User: The target is an ArnR1-like winged helix-turn-helix domain-containing protein.

Target sequence: MPRKKEGLFDYLDEANVWILKNLKNKKLIYTELMKNSLVSSGAFSTRINQLINLRLVKVEYDQEKRRPFYSLTDTGKRILELLEEIERVHRKVGLGEYRELKEMEKDLKDIM

Starting nanobody: EVQLVESGGGLVQAGGSLRLSCVASGINISDHPMAWYRQPPGNERDWVATIIGTYPLYADSVKGRFTVSRDNAKNTLYLQMNSLEPEDTATYYCWDENSEIWGQGTLVTVSS

In silico complex, binder last:
Amino acid sequence: MPRKKEGLFDYLDEANVWILKNLKNKKLIYTELMKNSLVSSGAFSTRINQLINLRLVKVEYDQEKRRPFYSLTDTGKRILELLEEIERVHRKVGLGEYRELKEMEKDLKDIM
Amino acid sequence: EVQLVESGGGLVQAGGSLRLSCVASGINISDHPMAWYRQPPGNERDWVATIIGTYPLYADSVKGRFTVSRDNAKNTLYLQMNSLEPEDTATYYCWDENSEIWGQGTLVTVSS
């Protein structure tokens, strides 16, 4: 049986991280953020609520534009930075191992 | 075609309560942020509240007195207004952020 979702990592899937990435260093209205998402409009609504409840995304009313805007909280900015570092570390290990295996495979094909 | 029809306005004494309804057609209100705005007599339309999924946002002037909610089965947005003040006198409008459509409004008059 699936366990109850209780922690941050239950909500940091590819689609939610993509939403955070789209808000890096900017603020967007709902429709702009939704159109850039990886999911349907109904799924996007659920996901943005998850990120707001986790305090990673905030919504503020812009008096000049007369509409709500979405942006990262300070916590959201920091978490996105850490997630990008995790990805960077993993790319270095994966790329090294993958290149090494490809070179070994190429060498074997050349002998045979 | 998107249509929003507000109702529930009327005359109420200060300190009283009133619940506004906004019945939507042509959209599913659960998929997008929905908002209430108000236009006091002789003034510009001001933001009151927004609901994003289940997450509400309020203007400072109504925080703690007004509650925005929705009933997805009825495709209806609500604004519960408590502890009403004469300054709350306005025409109240429903707004769908995705379609950018306004309702026709419902008048609320708060007498002292």

All structures and binding outcomes here are computed predictions, not measurements.

Would L57K be considered an affinity-maturing change in the nanobody?

Reply: No, it sharply erodes predicted affinity. Leu57 in CDR2 rests against the target's Val59, a strand residue, and with lysine there is no reliable binding pose. A charged side chain probably suits this hydrophobic contact poorly.

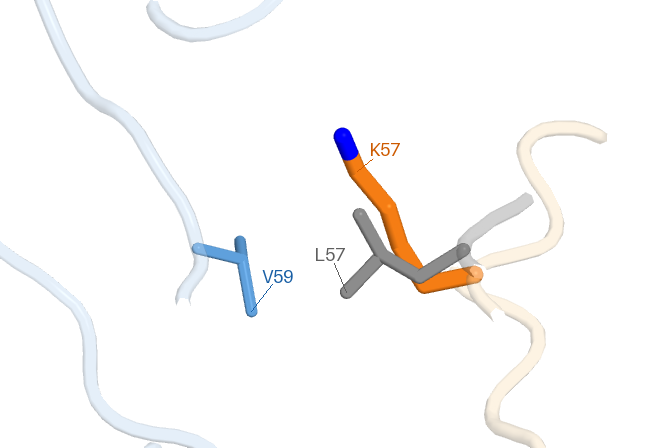
L57K beside target Val59, with the old side chain in gray, the new one in orange and the target's residues in blue. Throughout, dashed lines are the polar contacts of just the one model drawn; the description keeps to bonds found in a majority of the models.

User: How would you characterise the impact of T50K on the bound state?

Reply: The modelled bound state is strongly destabilised. Thr50 in CDR2 only grazes the target's Pro68, yet the variant has no convincing pose. There may be no room here for a long, charged residue.

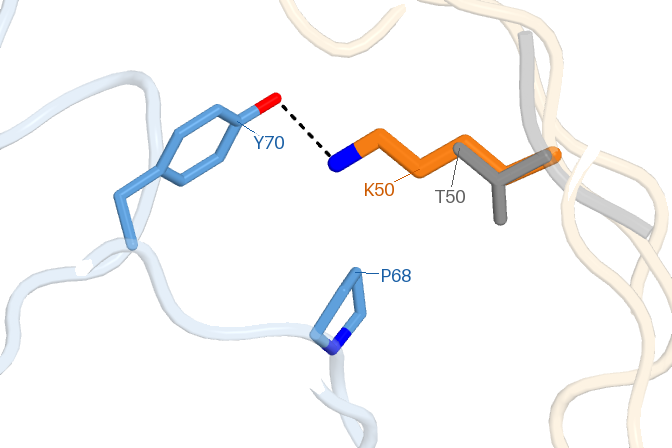
T50K with target Pro68 and Tyr70.

User: Choose one label for P33E, Y55L and E100V together: beneficial, detrimental, or neutral.

Reply: Detrimental, by a wide predicted margin. In the parent, CDR1's Pro33 lies against target Tyr30, CDR2's Tyr55 meets target Ile52, and CDR3's Glu100 forms a salt bridge with target Arg67. The variant cannot be placed with confidence, and no single mutation can be blamed.

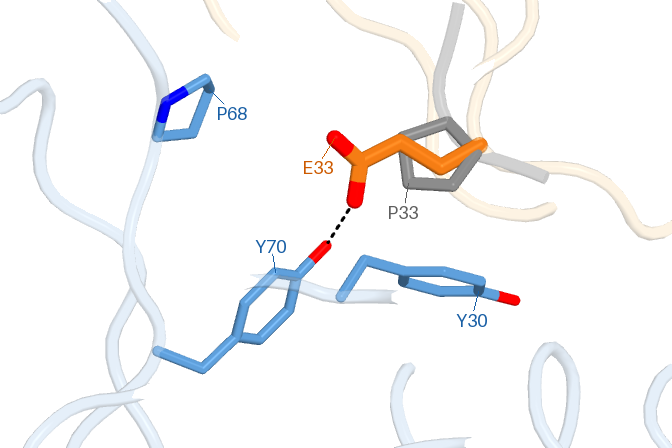
P33E with target Tyr30, Pro68 and Tyr70.

User: Would D31T, P33W and E97D together mature affinity?

Reply: No, expected affinity falls steeply. The binder's Pro33 and CDR3 residue Glu97 both lean on target Tyr30, while Asp31 in CDR1 just brushes target Tyr30, Ser41 and Ser45. No dependable pose remains. Tryptophan might crowd the tyrosine and the shorter aspartate might fall short of it, but the effects are not separated.

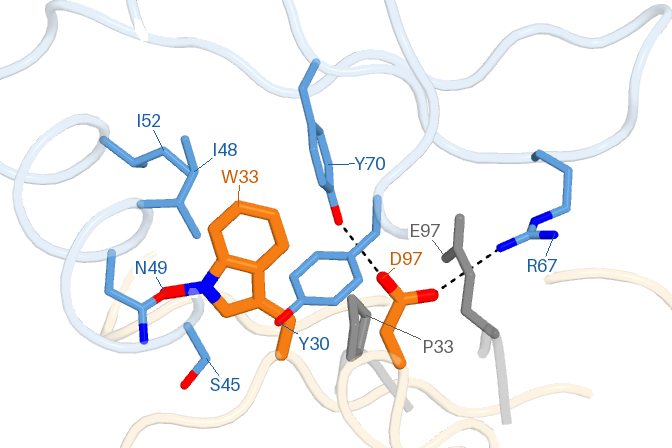
P33W and E97D amid target residues including Tyr30, Ile48, Arg67 and Tyr70.

User: What does P33L alone do to the bound state?

Reply: It is predicted to destabilise it greatly. Replacing the compact proline against target Tyr30 is enough to leave the pose unresolved. Since leucine is also nonpolar, size or shape is the likelier problem.

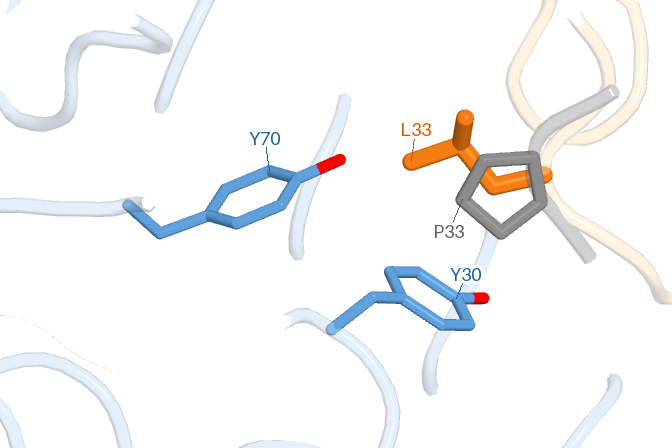
P33L with target Tyr30 and Tyr70.

User: Is the combination of I52L, Y55V and S99N beneficial, detrimental, or neutral?

Reply: Beneficial in the predictions, so it replaces the starting design as the parent. In CDR2, the binder's Ile52 contacts the target's Ile52 and Tyr70, whereas Leu52 meets target Ile48. Going from tyrosine to valine moves position 55 from target Ile52 to Asn49. Position 99 in CDR3 has no lasting contact either way.

The framework also engages: Tyr37 packs against target Arg67, Asp46 hydrogen-bonds to target Tyr61, and Trp47 pairs backbone to backbone with target Arg66. The binder's Glu100 loses its bridge to Arg67. The reshaped CDR2 may fit the target's helix better, though the credit belongs to the whole set.

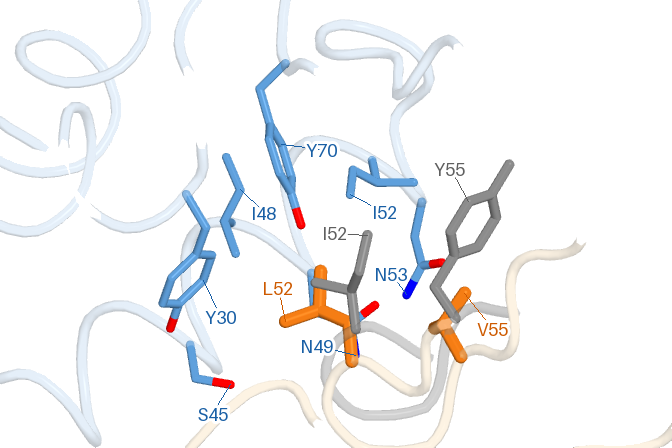
I52L and Y55V with target residues including Ile48, Asn49, Ile52 and Tyr70.

User: Would L52A count as affinity-maturing?

Reply: No, it erodes predicted affinity, and Leu52 stays. Leucine packs against target Ile48, while alanine only skims target Asn49, Ile52, Val59 and Tyr70. The pose shifts, and the framework's Tyr37, Glu44 and Asp46 lose contacts with target Arg67, Arg66 and Tyr61, respectively. Gains elsewhere, including the return of Glu100's salt bridge to the target, do not compensate. Leucine's bulk seems to help seat the binder.

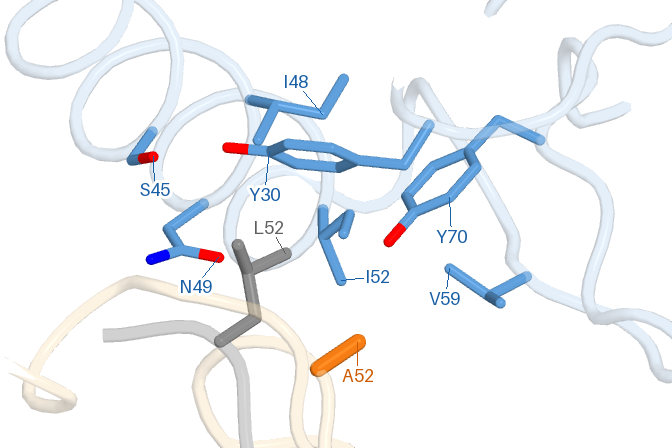
L52A with target residues including Ile48, Asn49, Ile52, Val59 and Tyr70.

User: How does P33S affect the bound state?

Reply: The computed bound state is stabilised, and Ser33 is carried forward. Like proline, it sits against target Tyr30. The gains appear at the binder's Leu52, which adds packing with target Tyr30 and Tyr70 and a backbone hydrogen bond to target Asn49. A small, less rigid residue in CDR1 may let CDR2 settle closer.

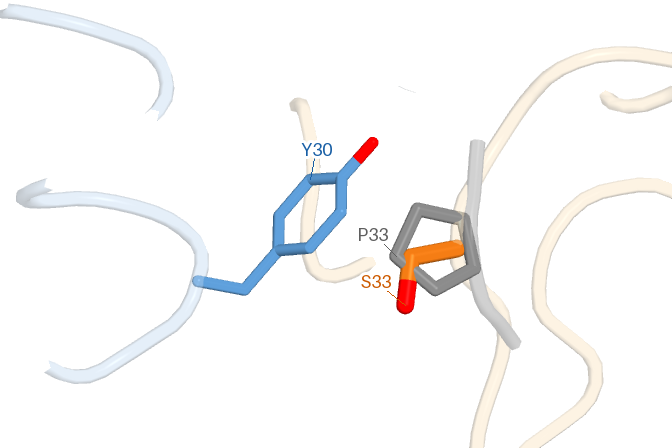
P33S with target Tyr30.

User: Which label fits T54N: beneficial, detrimental, or neutral?

Reply: Neutral, as modelled, so the parent keeps Thr54. This CDR2 threonine has only a glancing contact with target Asn49, and asparagine finds no steady partner. Little appears to be lost or gained by the polar swap.

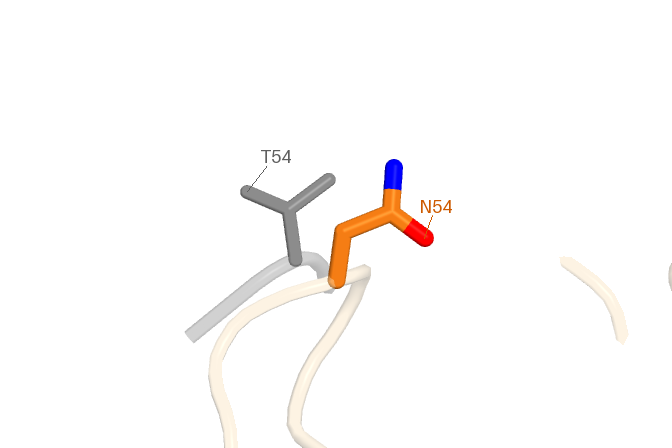
T54N, with no target residue near enough to draw.

User: Would L57I mature affinity?

Reply: No, predicted affinity stays about flat, and Leu57 is retained. Isoleucine preserves the packing against target Val59, which, given the lysine result, suggests that hydrophobic character matters more than branching. The binder loses Asn98's hydrogen bond to target Ser41 and Glu100's salt bridge to target Lys35 at no evident cost.

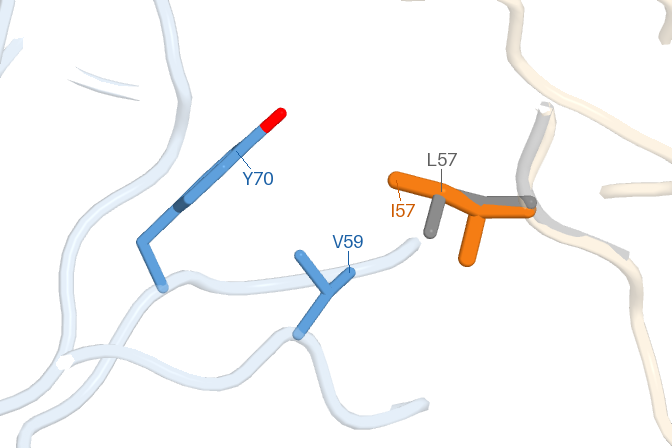
L57I with target Val59 and Tyr70.

User: How would you characterise the impact of P56L on the bound state?

Reply: The predicted bound state is stabilised, and this variant becomes the parent. Neither residue at this CDR2 position has a persistent target contact. Elsewhere, Val55 moves from target Asn49 to Ile52, Asn98 gains a hydrogen bond to target Ser45, and Leu52 leaves target Tyr70. Removing proline may relax the loop, but the contacts do not clearly explain the gain.

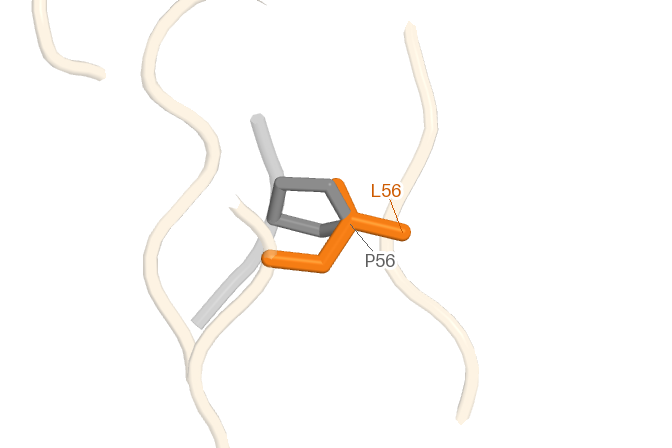
P56L, with no target residue within drawing range.

User: Choose a label for T50N, T54I and E97Q together: beneficial, detrimental, or neutral.

Reply: Strongly detrimental to predicted binding. In the current parent, Thr54 hydrogen-bonds to target Asn49 and Asn53, Glu97 lies against target Tyr30 and bridges to Arg67, and Thr50 hardly reaches target Pro68. The variant has no trustworthy pose. Isoleucine lacks the hydroxyl and glutamine the charge, so either could contribute, as could the change at 50.

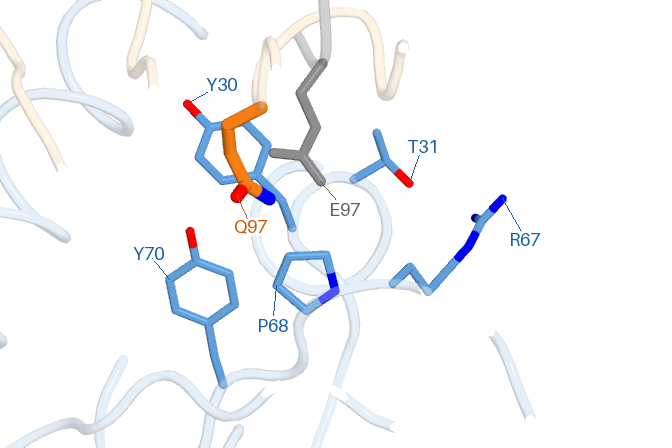
E97Q with target Tyr30, Thr31, Arg67, Pro68 and Tyr70.

User: Would G53R, V55I and N98G be an affinity-maturing set?

Reply: No, computed affinity is roughly level, and the parent stands. In CDR2, Gly53 only grazes target Asn49, whereas Arg53 packs along target Ser45, Thr46 and Asn49 and hydrogen-bonds to Ser45, Thr46 and the Gly42 backbone. Ile55 keeps valine's contact with target Ile52 and adds Asn49 and Asn53.

In CDR3, however, Gly98 gives up asparagine's hydrogen bonds to target Tyr30, Ser41 and Ser45 and its close packing with Tyr30 and Met34. The binder's Glu100 also loses target Lys35. Gains in one loop plausibly offset losses in the other.

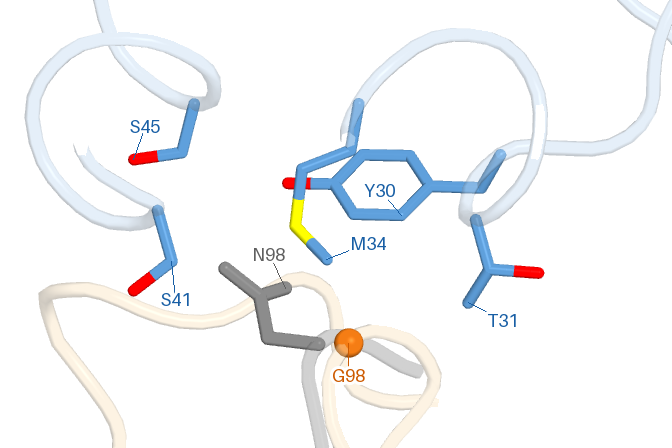
N98G with target Tyr30, Thr31, Met34, Ser41 and Ser45.

User: What happens to the bound state with S33D, G53A and V55L?

Reply: It is heavily destabilised in the prediction. The parent has Ser33 against target Tyr30, Gly53 just within reach of target Asn49, and Val55 on target Ile52, while the variant has no well-defined pose. Each replacement is larger and aspartate adds charge, so crowding or charge burial could be responsible.

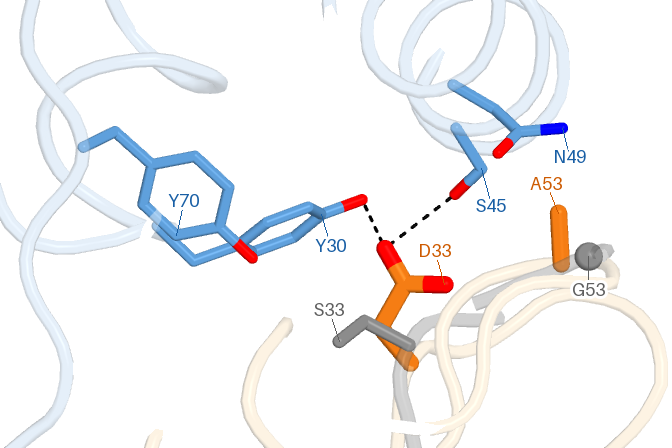
S33D and G53A with target Tyr30, Ser45, Asn49 and Tyr70.

User: Are S33V, L52N and E97P together beneficial, detrimental, or neutral?

Reply: Detrimental, with a large predicted loss. All three parent residues touch target Tyr30. Leu52 also engages target Ser45, Ile48 and Asn49, and Glu97 pairs with target Arg67. No credible pose emerges, perhaps because branching at 33, polarity at 52 and a rigid, uncharged residue at 97 disturb the same patch.

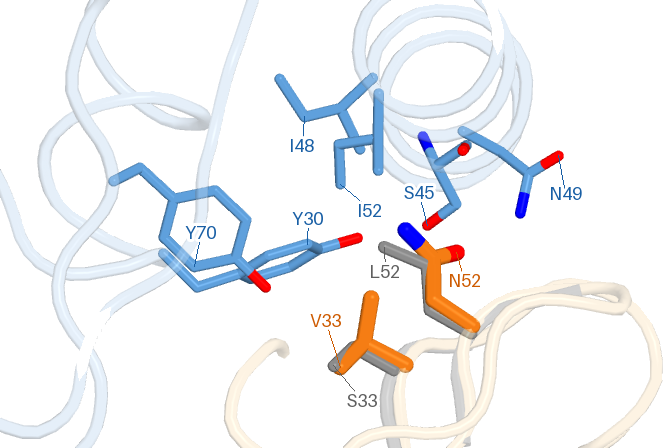
L52N and S33V laid onto the parent's pose, with target residues including Tyr30, Ser45 and Ile48.

User: Would L52G, V55A and N98T together be considered affinity-maturing?

Reply: No, they severely erode modelled affinity. The binder adopts a different pose. Gly52 loses leucine's hold on target Tyr30, Ile48 and Asn49 and scarcely reaches Ser45. Position 55 moves from target Ile52 to Ser45 and Asn49, and Thr98 trades asparagine's hydrogen bonds for a faint touch on target Thr31. CDR2 and CDR3 probably both lose their footing.

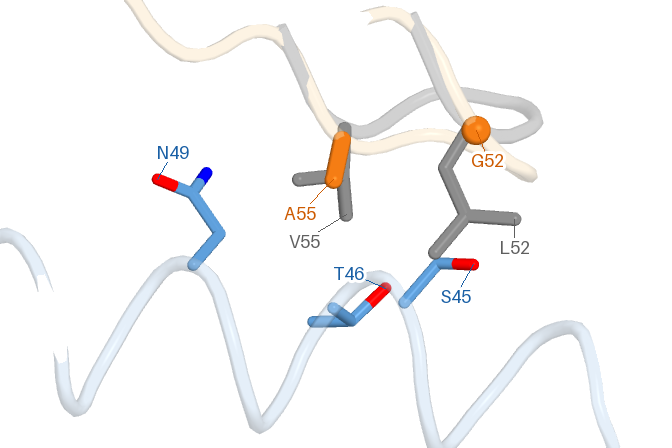
L52G and V55A, with the parent laid onto the new pose beside target Ser45, Thr46 and Asn49.

User: What is the impact of S33A on the bound state?

Reply: The modelled bound state is essentially unaltered, and Ser33 stays. Alanine rests against target Tyr30 as serine does, suggesting that small size matters more here than the hydroxyl.

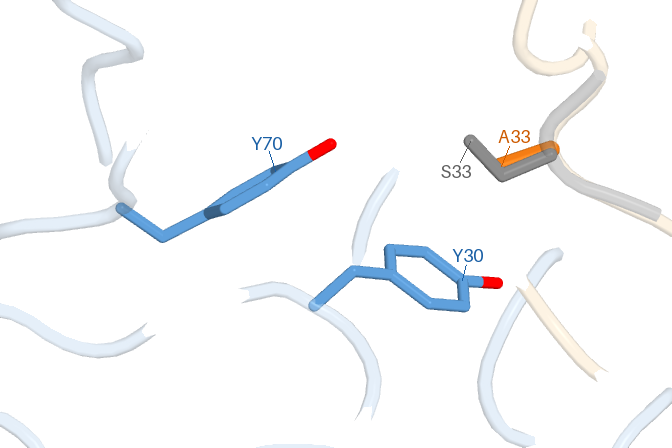
S33A with target Tyr30 and Tyr70.

User: Pick one label for D31H, L52N and E97Q: beneficial, detrimental, or neutral.

Reply: Markedly detrimental, as predicted. His31 keeps the backbone hydrogen bond to target Ser45. Asn52 packs and hydrogen-bonds with that serine but loses leucine's contacts with target Tyr30, Ile48 and Asn49. Gln97 stays on target Tyr30 without the salt bridge to Arg67, and Asn98 now touches target Ser41 without a hydrogen bond. Lost hydrophobic packing and charge pairing are plausible causes, though neither is isolated.

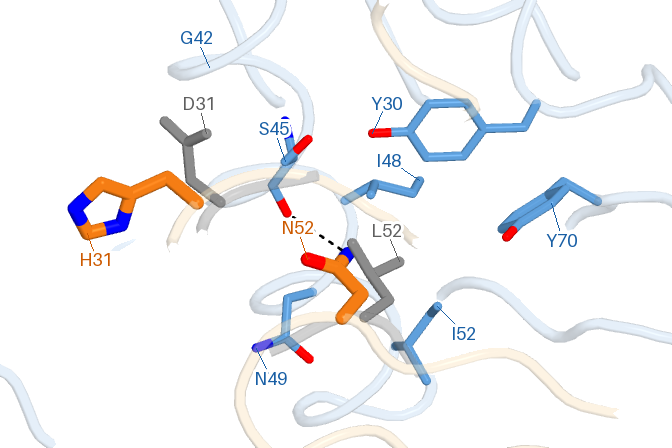
L52N and D31H with target residues including Tyr30, Ser45, Ile48 and Asn49.

User: Would S33D on its own mature affinity?

Reply: No, it greatly erodes predicted affinity. Asp33 keeps serine's packing against target Tyr30 and even adds hydrogen bonds to Tyr30 and Ser45. But the binder's Asp31 loses its backbone bond to target Ser45, and Leu52 comes away from target Ser45 and Ile48. The carboxylate seems to cost its neighbours more than its own bonds repay.

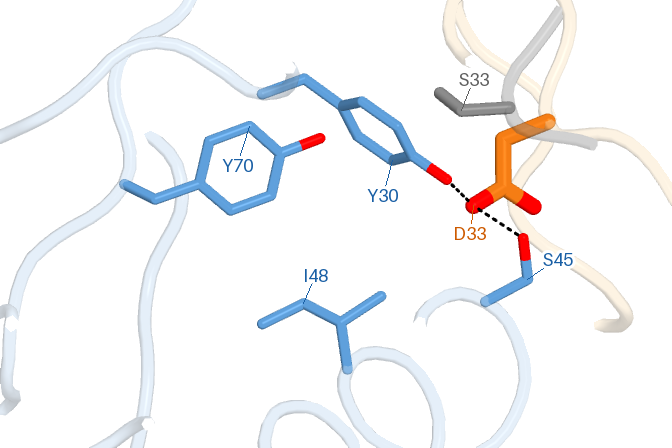
S33D with target Tyr30, Ser45, Ile48 and Tyr70.

User: Which design comes out best overall?

Reply: The parent carrying P33S, I52L, Y55V, P56L and S99N. It is predicted to bind far better than the start, with a confidently modelled interface.

Final sequence: EVQLVESGGGLVQAGGSLRLSCVASGINISDHSMAWYRQPPGNERDWVATILGTVLLYADSVKGRFTVSRDNAKNTLYLQMNSLEPEDTATYYCWDENNEIWGQGTLVTVSS

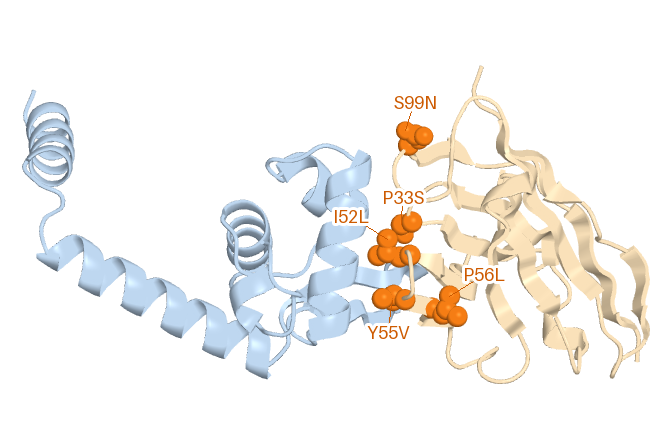
The final complex, with the target in pale blue, the binder in pale orange and side chains that differ from the start as orange spheres.

User: What does this target want from a binder?

Reply: Around target Tyr30 and Ile48, the predictions favor a small, uncharged residue at binder position 33, serine or alanine, together with leucine at 52. They also favor leucine or isoleucine at 57 against target Val59, and leucine over proline at 56, apparently through an indirect effect. Val55 covers target Ile52 in the best design.

That design's polar contacts come from Thr54 to target Asn49 and Asn53, Asn98 to target Tyr30, Ser41 and Ser45, and the Asp31 backbone to target Ser45. Its acidic residues meet the target's basic ones: Glu97 with Arg67, Glu100 with Lys35, and Glu44 and Asp46 with Arg66. The framework's Tyr37 lies against target Arg67, and Trp47 against target Tyr61 and Pro68. The individual worth of these contacts is less certain, since most are never changed alone.

The predictions disfavor lysine at binder positions 50 and 57, leucine or aspartate at 33, and trimming 52 to alanine. They give no reason to add hydrogen bonds at the expense of Leu52's packing against the target's helix.